Target, a DUF4296 domain-containing protein: MEKYFLIEIINFVVHKGNKKHPMRKFISTLAIFAAMIQYAPAIAQSQEIDPIDLASKMVDQLIKDYDIDVAQAFKVDTMLQNSYTAYYAELDKLTKSGAVTSQSYQYLSDKWGDYIDKAFEKIFTTEQWNKYMKGDNGKSKKKRDKRLAELQDAINK

Starting minibinder: MTKEEIIELALILAKYFRKDLQEKVDKTGTLTQKDLIEILIKNADAFRANKEMQIDMLKFVEKNS

Here is the predicted structure of the unmutated complex.
Amino acid sequence: MEKYFLIEIINFVVHKGNKKHPMRKFISTLAIFAAMIQYAPAIAQSQEIDPIDLASKMVDQLIKDYDIDVAQAFKVDTMLQNSYTAYYAELDKLTKSGAVTSQSYQYLSDKWGDYIDKAFEKIFTTEQWNKYMKGDNGKSKKKRDKRLAELQDAINK
Amino acid sequence: MTKEEIIELALILAKYFRKDLQEKVDKTGTLTQKDLIEILIKNADAFRANKEMQIDMLKFVEKNS
């Protein structure tokens, strides 16, 4: 079974579109059934925040809203997984430090939101970026830029 | 396969073979179905040894069949 499993996956990928039925019949045997029974309860019990899942959901939305291509999707997924991982690590440190204020949480959120939007600007085409900026994301970015500029001005005083 | 299905496959492979995908994107600026098949074949031994990846691929096939 395992010996031929990769070959079956490759056949599915290569022939997808015209020959769904034969691939499904061939794979739909004991391996799929056993895997679903063994792993479904463990998956259902996972309730922690998962950067991989969050990045995947964002990519799905970007396909729907901006028609991103495969290379763009990969770049966004990679960037978001790294960004969410780093954000939650910093959030944990901030929480444990005892120096927690609403302003420190806001700054951390603004810092990473700015980083992500700058990455999107590099990854998106000009047309996609302009569309992104016309909606609620653009309004949010404008407010965040103002908050960050005001903080910088306060530091320079 | 549709663009959406190719993207879904690319993101599954990114979990296990991210460096291979990054190399393709860095070299050509694109990521095609052929690229993904080549990466899967290249890493056949790793795929056979990884139950989690096999489950991800089974779920992908079931969802898109």

All structures and changes in binding described here were predicted by computation, and none has been tested in an experiment.

## Round 1: E62D

E62D left predicted binding essentially unchanged. The replacement shortened an acidic side chain on the binder's fourth helix, and neither version made a steady contact with the target. The starting design remained the incumbent, the best design so far and the basis for the next round.

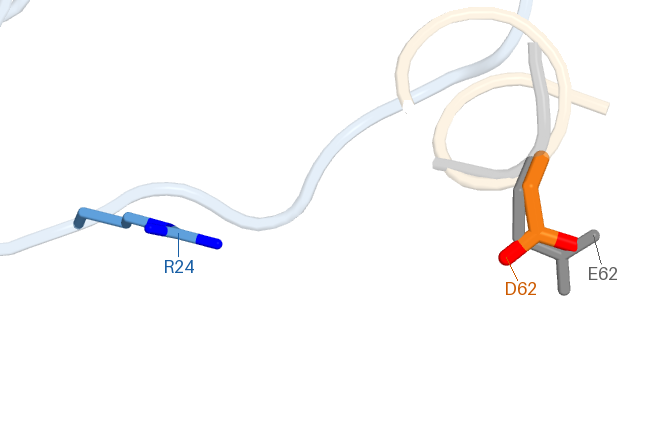
E62D is shown with target R24, with the old side chain gray, the new one orange and the target residue blue. Here and below, any dashes link polar atoms that lie close in one sampled model; some don't hold up in repeat predictions, and the text doesn't count them.

## Round 2: K15Q

K15Q brought a predicted gain and was carried forward. On the binder's first helix, both lysine and glutamine rested against target I52. The replacement removed a positive charge while keeping a long polar side chain, but the unchanged contact did not explain why that helped.

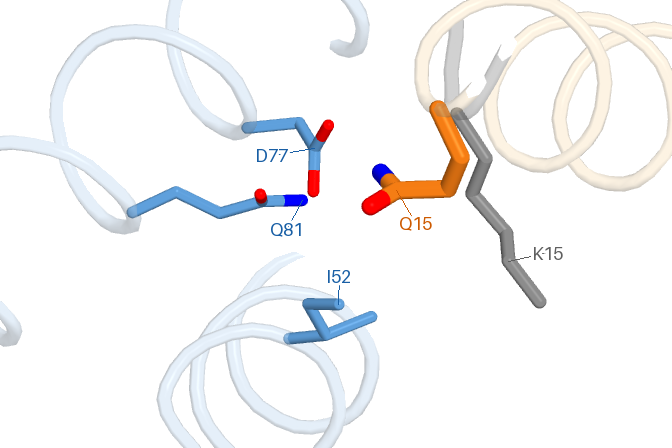
K15Q is shown with target I52, D77 and Q81.

## Round 3: R48N+L58K

R48N+L58K gave a predicted gain and became the incumbent. Position 48, on the binder's third helix, went from grazing target K3 to grazing L6. On the fourth helix, lysine 58 kept leucine's contact with target F5.

Elsewhere, binder K51 formed a salt bridge with target E2, and binder M1 gained a backbone hydrogen bond to target N18, while binder N64 lost one to target K16. Neither replacement was tested alone, so the credit could not be divided.

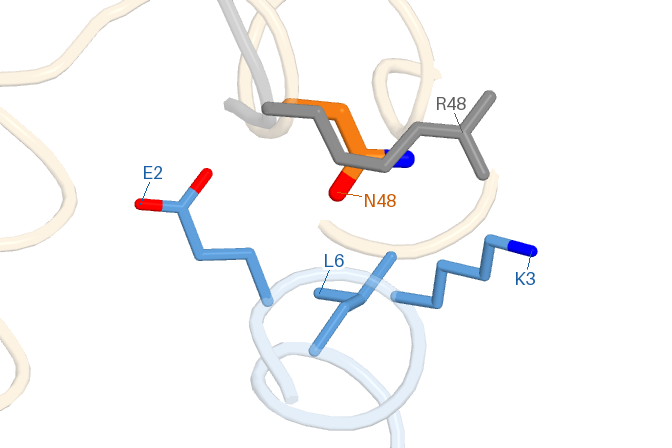
R48N is shown with target E2, K3 and L6.

## Round 4: S65Q

S65Q made no appreciable predicted difference and was not kept. Either side chain at the binder's last position only brushed target F12. Binder Q54 gained a contact with target M1, while the salt bridge from binder K51 to target E2 disappeared.

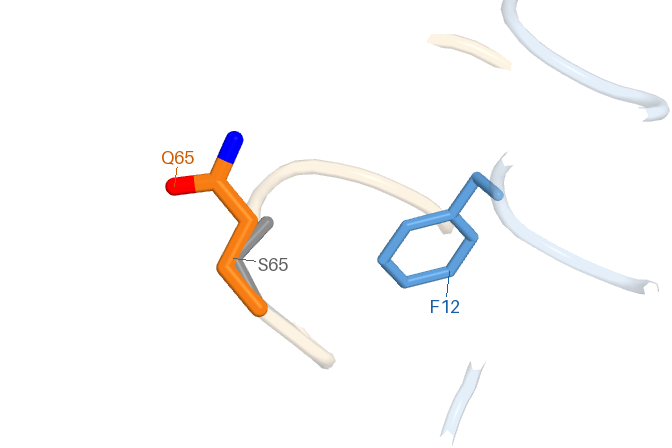
S65Q is shown beside target F12.

## Round 5: R18K+L40V+M57W

R18K+L40V+M57W caused a large predicted loss, and the incumbent stood. R18, on the binder's second helix, had lain against target F74 and T78, with a salt bridge to D77 and a hydrogen bond to T78. Lysine kept only the F74 contact, perhaps because it lacks arginine's broad array of hydrogen-bond donors.

The shorter valine at binder position 40 nearly lost touch with target L6, while tryptophan 57 extended methionine's contact with target I9 to F5 and F12. The binder shifted, and its M1 and L9 left target V13. Any of the replacements could have contributed.

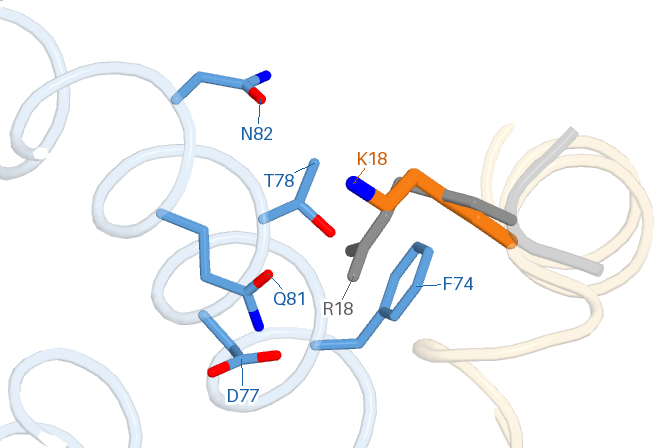
R18K is shown with target F74, D77, T78, Q81 and N82.

## Round 6: A44S

A44S was neutral in the prediction and was set aside. Both small side chains on the binder's third helix scarcely reached target L6. Binder R18 gained a hydrogen bond to target Q81, and binder K51 again lost its salt bridge with target E2, suggesting that this bridge was dispensable.

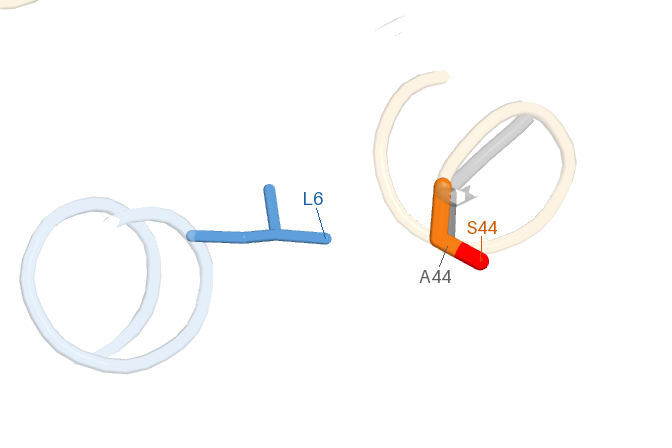
A44S is shown beside target L6.

## Round 7: T30E+I41E+V61K

A predicted gain followed T30E+I41E+V61K, and all three entered the incumbent. Binder loop position 30 still only skimmed target A71, and position 41 on the third helix gave up most of its contact with target I10. Binder F47 lost contact with target I9.

On the fourth helix, valine 61 had touched target F12, whereas lysine lay along E8, I9 and F12 and formed a salt bridge with E8. Lysine's hydrocarbon stem and charged tip suit such a mixed surface, though this round did not isolate its effect.

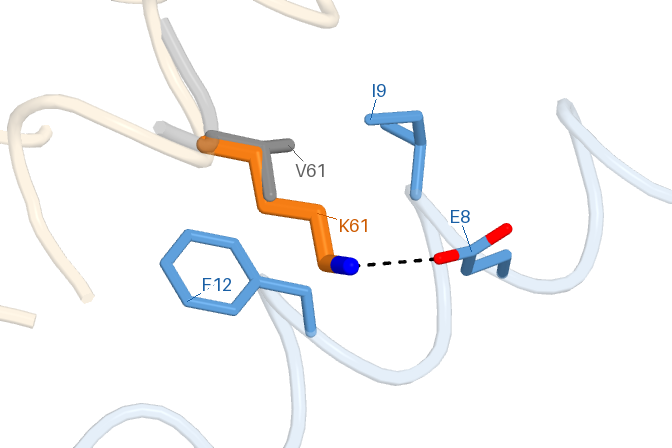
V61K is shown with target E8, I9 and F12.

## Round 8: Q15K+E41I+M57L

Q15K+E41I+M57L produced a predicted loss and was dropped. Binder position 15 lost its steady contact with target I52, isoleucine 41 recovered the packing against target I10, and leucine 57 met target I9 as methionine had. Undoing the gain of round 2 was a plausible cause, although the other replacements may have mattered too.

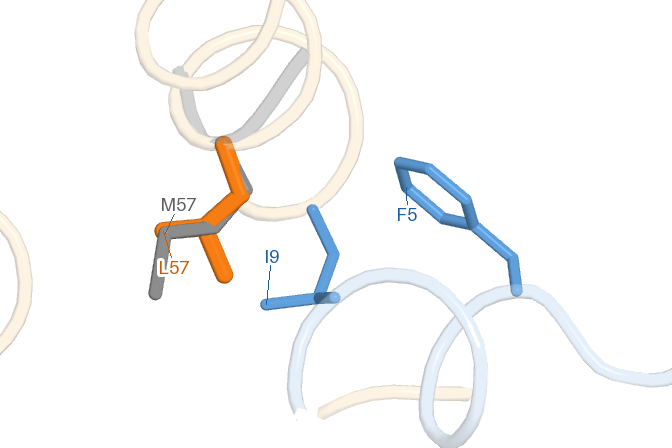
M57L is shown with target F5 and I9.

## Round 9: L11Y+L31I+K61N

With L11Y+L31I+K61N came a large predicted loss, and none was kept. In the incumbent, L11 on the first helix lay against target V59 and D77, loop residue L31 covered target V70, A71 and F74, and K61 paired with target E8.

The variant could not be placed reliably on the target, so its contacts were unknown. Added bulk at 11, altered branching at 31 and shorter reach at 61 were all possible causes.

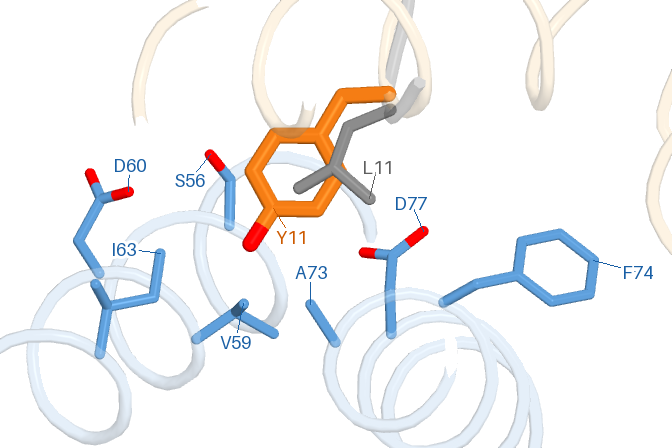
L11Y is shown with target residues including V59, D60, I63 and D77.

## Round 10: I6Q+I7N

I6Q+I7N led to a large predicted loss and was discarded. These isoleucines on the binder's first helix had together covered target I63, V70 and A73. Glutamine 6 hardly reached V70, while asparagine 7 kept I63 and V70, lost A73 and hydrogen-bonded to the target backbone at I68 and V70.

Binder K3 also lost its hydrogen bond to target I68, and binder Q15 left target I52. The new polar bonds probably could not repay the loss of hydrophobic packing.

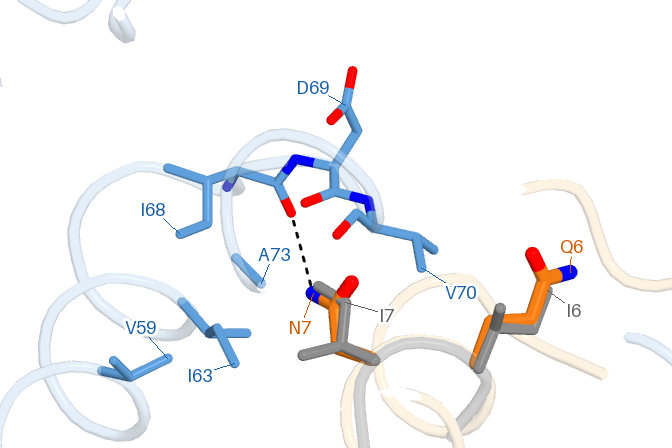
I6Q+I7N is shown with target residues including I63, I68, V70 and A73.

## Round 11: L11K

Predicted binding held level with L11K, so the incumbent kept leucine. Lysine retained the contact with target V59, left D77, hydrogen-bonded to S56 and formed a salt bridge with D60. Binder Q15 gained a hydrogen bond to target Q81, while binder R18 stopped packing against target T78. Polar groups must shed water to pair up, which may be why the added bonds brought no net benefit.

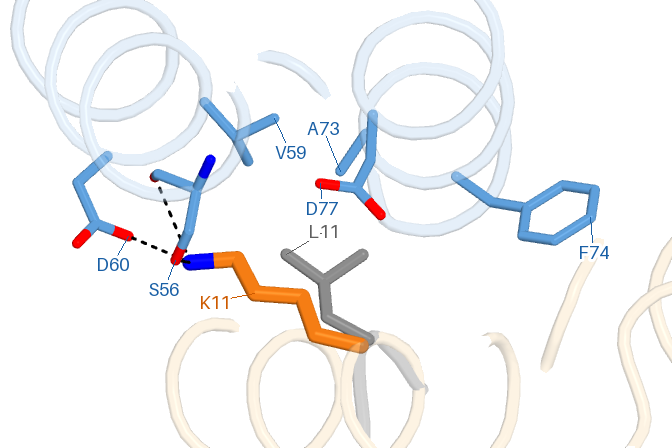
L11K is shown with target residues including S56, V59, D60 and D77.

## Round 12: L36F

L36F resulted in a predicted loss and was rejected. Leucine on the binder's third helix had no steady target contact, and phenylalanine only grazed target V70. Binder T2 lost contact with target N18, as did binder L31 with target A71. The larger ring may have disturbed the binder's own packing and, through it, the interface.

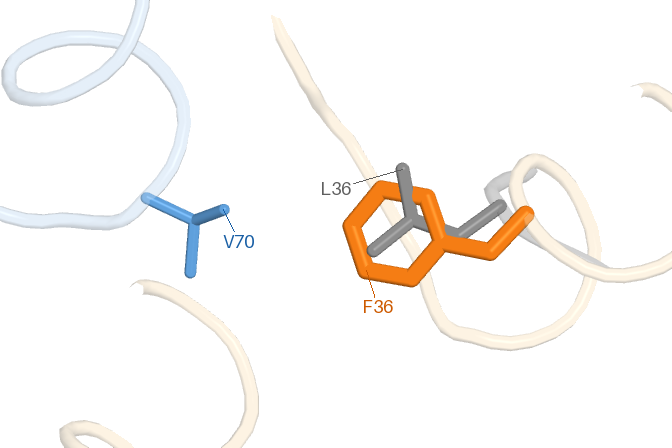
L36F is shown beside target V70.

## Round 13: K61I

K61I yielded neither a predicted gain nor a loss, and lysine stayed. Isoleucine gave up the salt bridge with target E8 but kept I9 and F12 and added F5, while binder F47 regained target I9. Hydrophobic packing apparently could substitute for the charge pair.

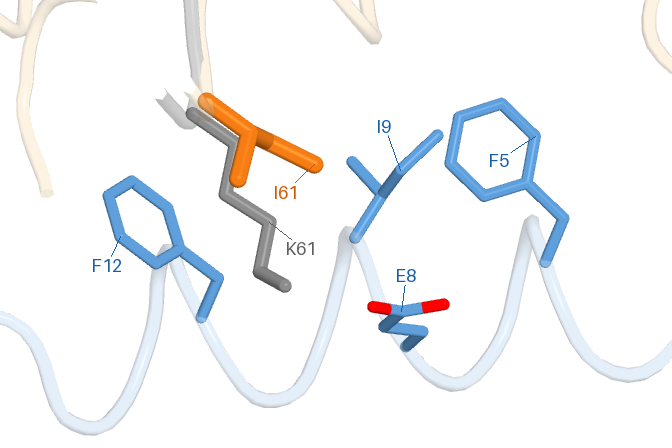
K61I is shown with target F5, E8, I9 and F12.

## Round 14: L31Q+E41N

L31Q+E41N incurred a large predicted loss, leaving the incumbent in place. No trustworthy bound arrangement emerged. Binder E41 had only brushed target I10, whereas binder L31 had sat against target V70, A71 and F74. Putting a polar amide on that hydrophobic patch was therefore the likelier cause, though it was not tested alone.

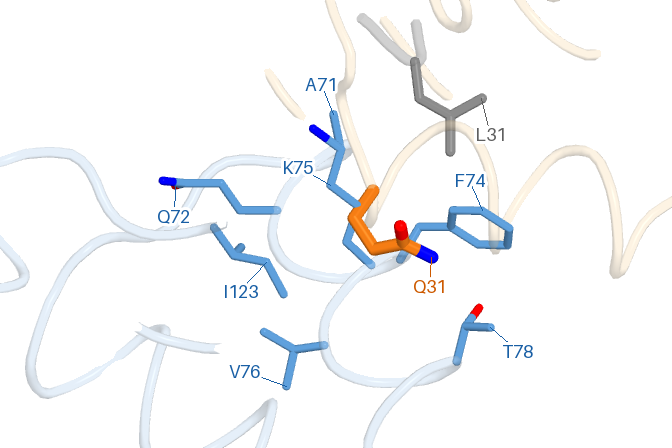
L31Q is shown with target residues including A71, F74, K75 and T78, with the variant laid onto the incumbent's pose.

## Round 15: L11K+S65Q

L11K+S65Q roughly tied with the incumbent in predicted binding and was not adopted. Lysine 11 again traded leucine's contact with target D77 for bonds to S56 and D60, and glutamine 65 made only glancing contact with target F12 and K16. Two replacements that had been neutral separately were also neutral together.

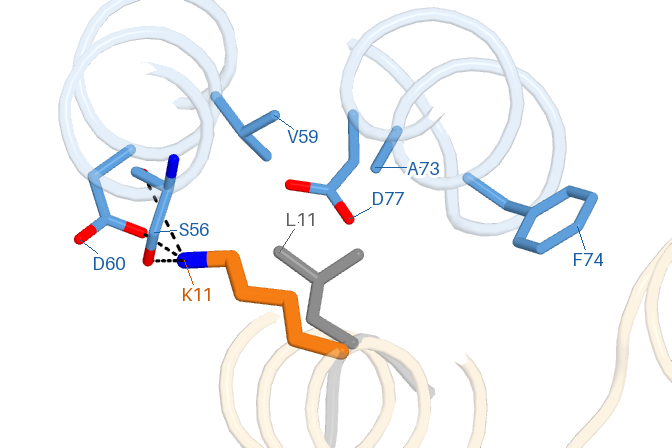
L11K is shown among target S56, V59, D60, A73, F74 and D77.

## Round 16: E4R+R18K

The outcome of E4R+R18K was a predicted loss, so neither was retained. Position 4 on the binder's first helix exchanged packing against target I63 for a salt bridge with D60. Lysine 18 still touched target F74 and T78 but lacked arginine's salt bridge to D77 and hydrogen bonds to T78 and Q81. Binder Q15 also left target I52.

Together with round 5, this suggested that positive charge alone was insufficient at position 18, although R18K was accompanied by other changes both times.

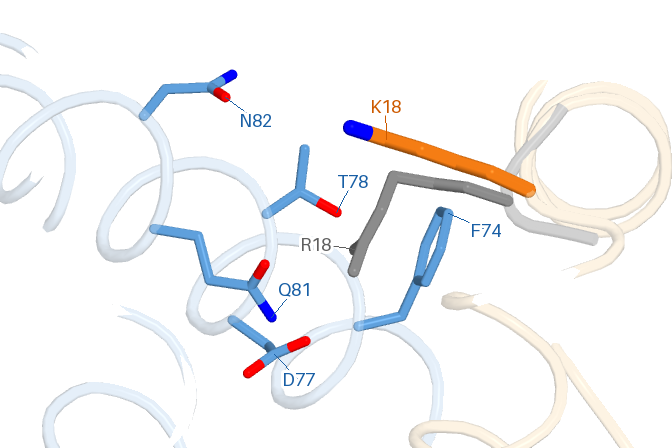
R18K is shown among target F74, D77, T78, Q81 and N82.

## Round 17: L31Y+F60K

L31Y+F60K suffered a large predicted loss and was not carried forward. The variant's position on the target was too uncertain to assign contacts. Tyrosine may have fitted poorly where binder L31 had met target V70, A71 and F74, and lysine removed the fourth-helix ring that had rested on target F12. Either change could have been responsible.

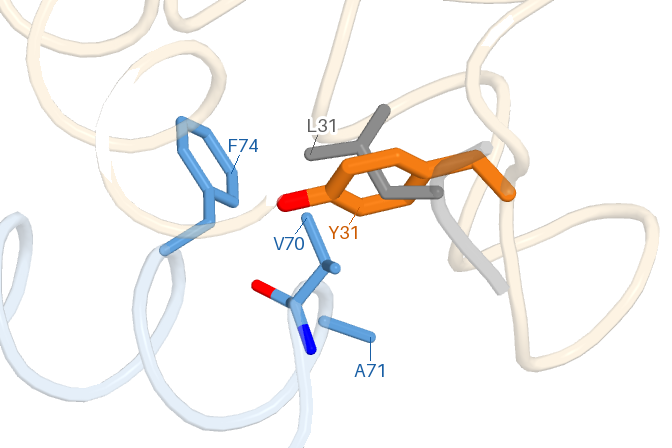
L31Y is shown with target V70, A71 and F74, with the variant superimposed on the incumbent's pose.

## Round 18: S65Q

S65Q, now tried alone on the incumbent from round 7, left predicted binding about the same and was not kept. Serine had skimmed target F12, and glutamine skimmed F12 and H21. The binder's final residue seemed too peripheral for this replacement to matter.

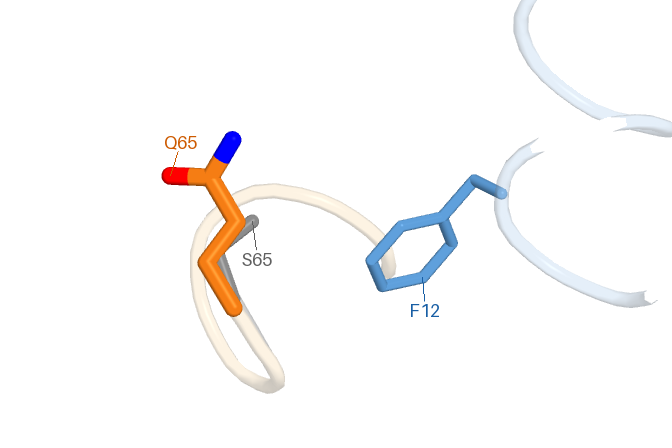
S65Q is shown with target F12.

## Round 19: E5Y+L40M+F60L

E5Y+L40M+F60L gave a predicted loss, and the incumbent held. On the binder's first helix, tyrosine 5 replaced a salt bridge to target K16 with packing against F12, V13 and K16. Methionine 40 kept target L6 and added I10, but leucine 60 lost the contact with target F12.

Binder M1 also lost its contacts with target V13 and K16, and binder E8 came close to the like-charged target D60. These costs apparently outweighed the new packing.

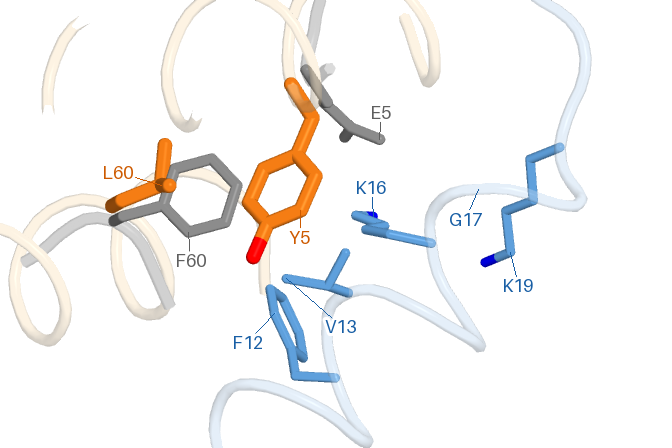
E5Y+F60L is shown with target F12, V13, K16, G17 and K19.

## The final design and what the target favors

The best design was the incumbent from round 7, carrying K15Q+T30E+I41E+R48N+L58K+V61K. It showed a large predicted gain over the start and a confidently modeled interface.

Final sequence: MTKEEIIELALILAQYFRKDLQEKVDKTGELTQKDLIEILEKNADAFNANKEMQIDMKKFKEKNS

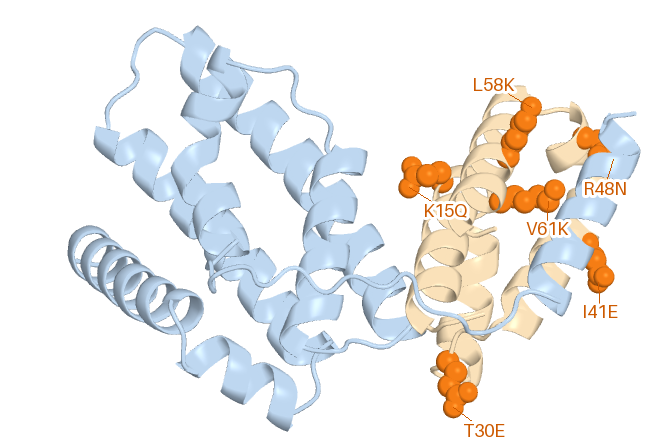
The final complex is shown with the target pale blue, the binder pale orange and the side chains that differ from the start as orange spheres.

The predictions favored hydrophobic cover over two target surfaces. Binder I6, I7 and L31 covered the patch formed by target I63, V70, A71, A73 and F74, with binder A14, L21 and V25 also around F74. Binder L9, I37, L40, F47, M57 and F60 lined the target helix bearing F5, L6, I9, F12 and V13.

Around these surfaces, the favored design had arginine at 18 for target D77, T78 and Q81, lysine at 3 for target D67, and glutamate at 5 for target K16. Glutamine in place of lysine at 15 was the only predicted gain traced to a single replacement. Binder position 11 accepted leucine or lysine, and 61 lysine or isoleucine, while the modest changes at 44, 62 and 65 made little difference.

The predictions argued against making binder positions 6 and 7 both polar or enlarging L36 to phenylalanine. They also favored keeping binder R18, L31 and F60, though that evidence came only from combined replacements. New contacts generally did not make up for disturbing these established ones.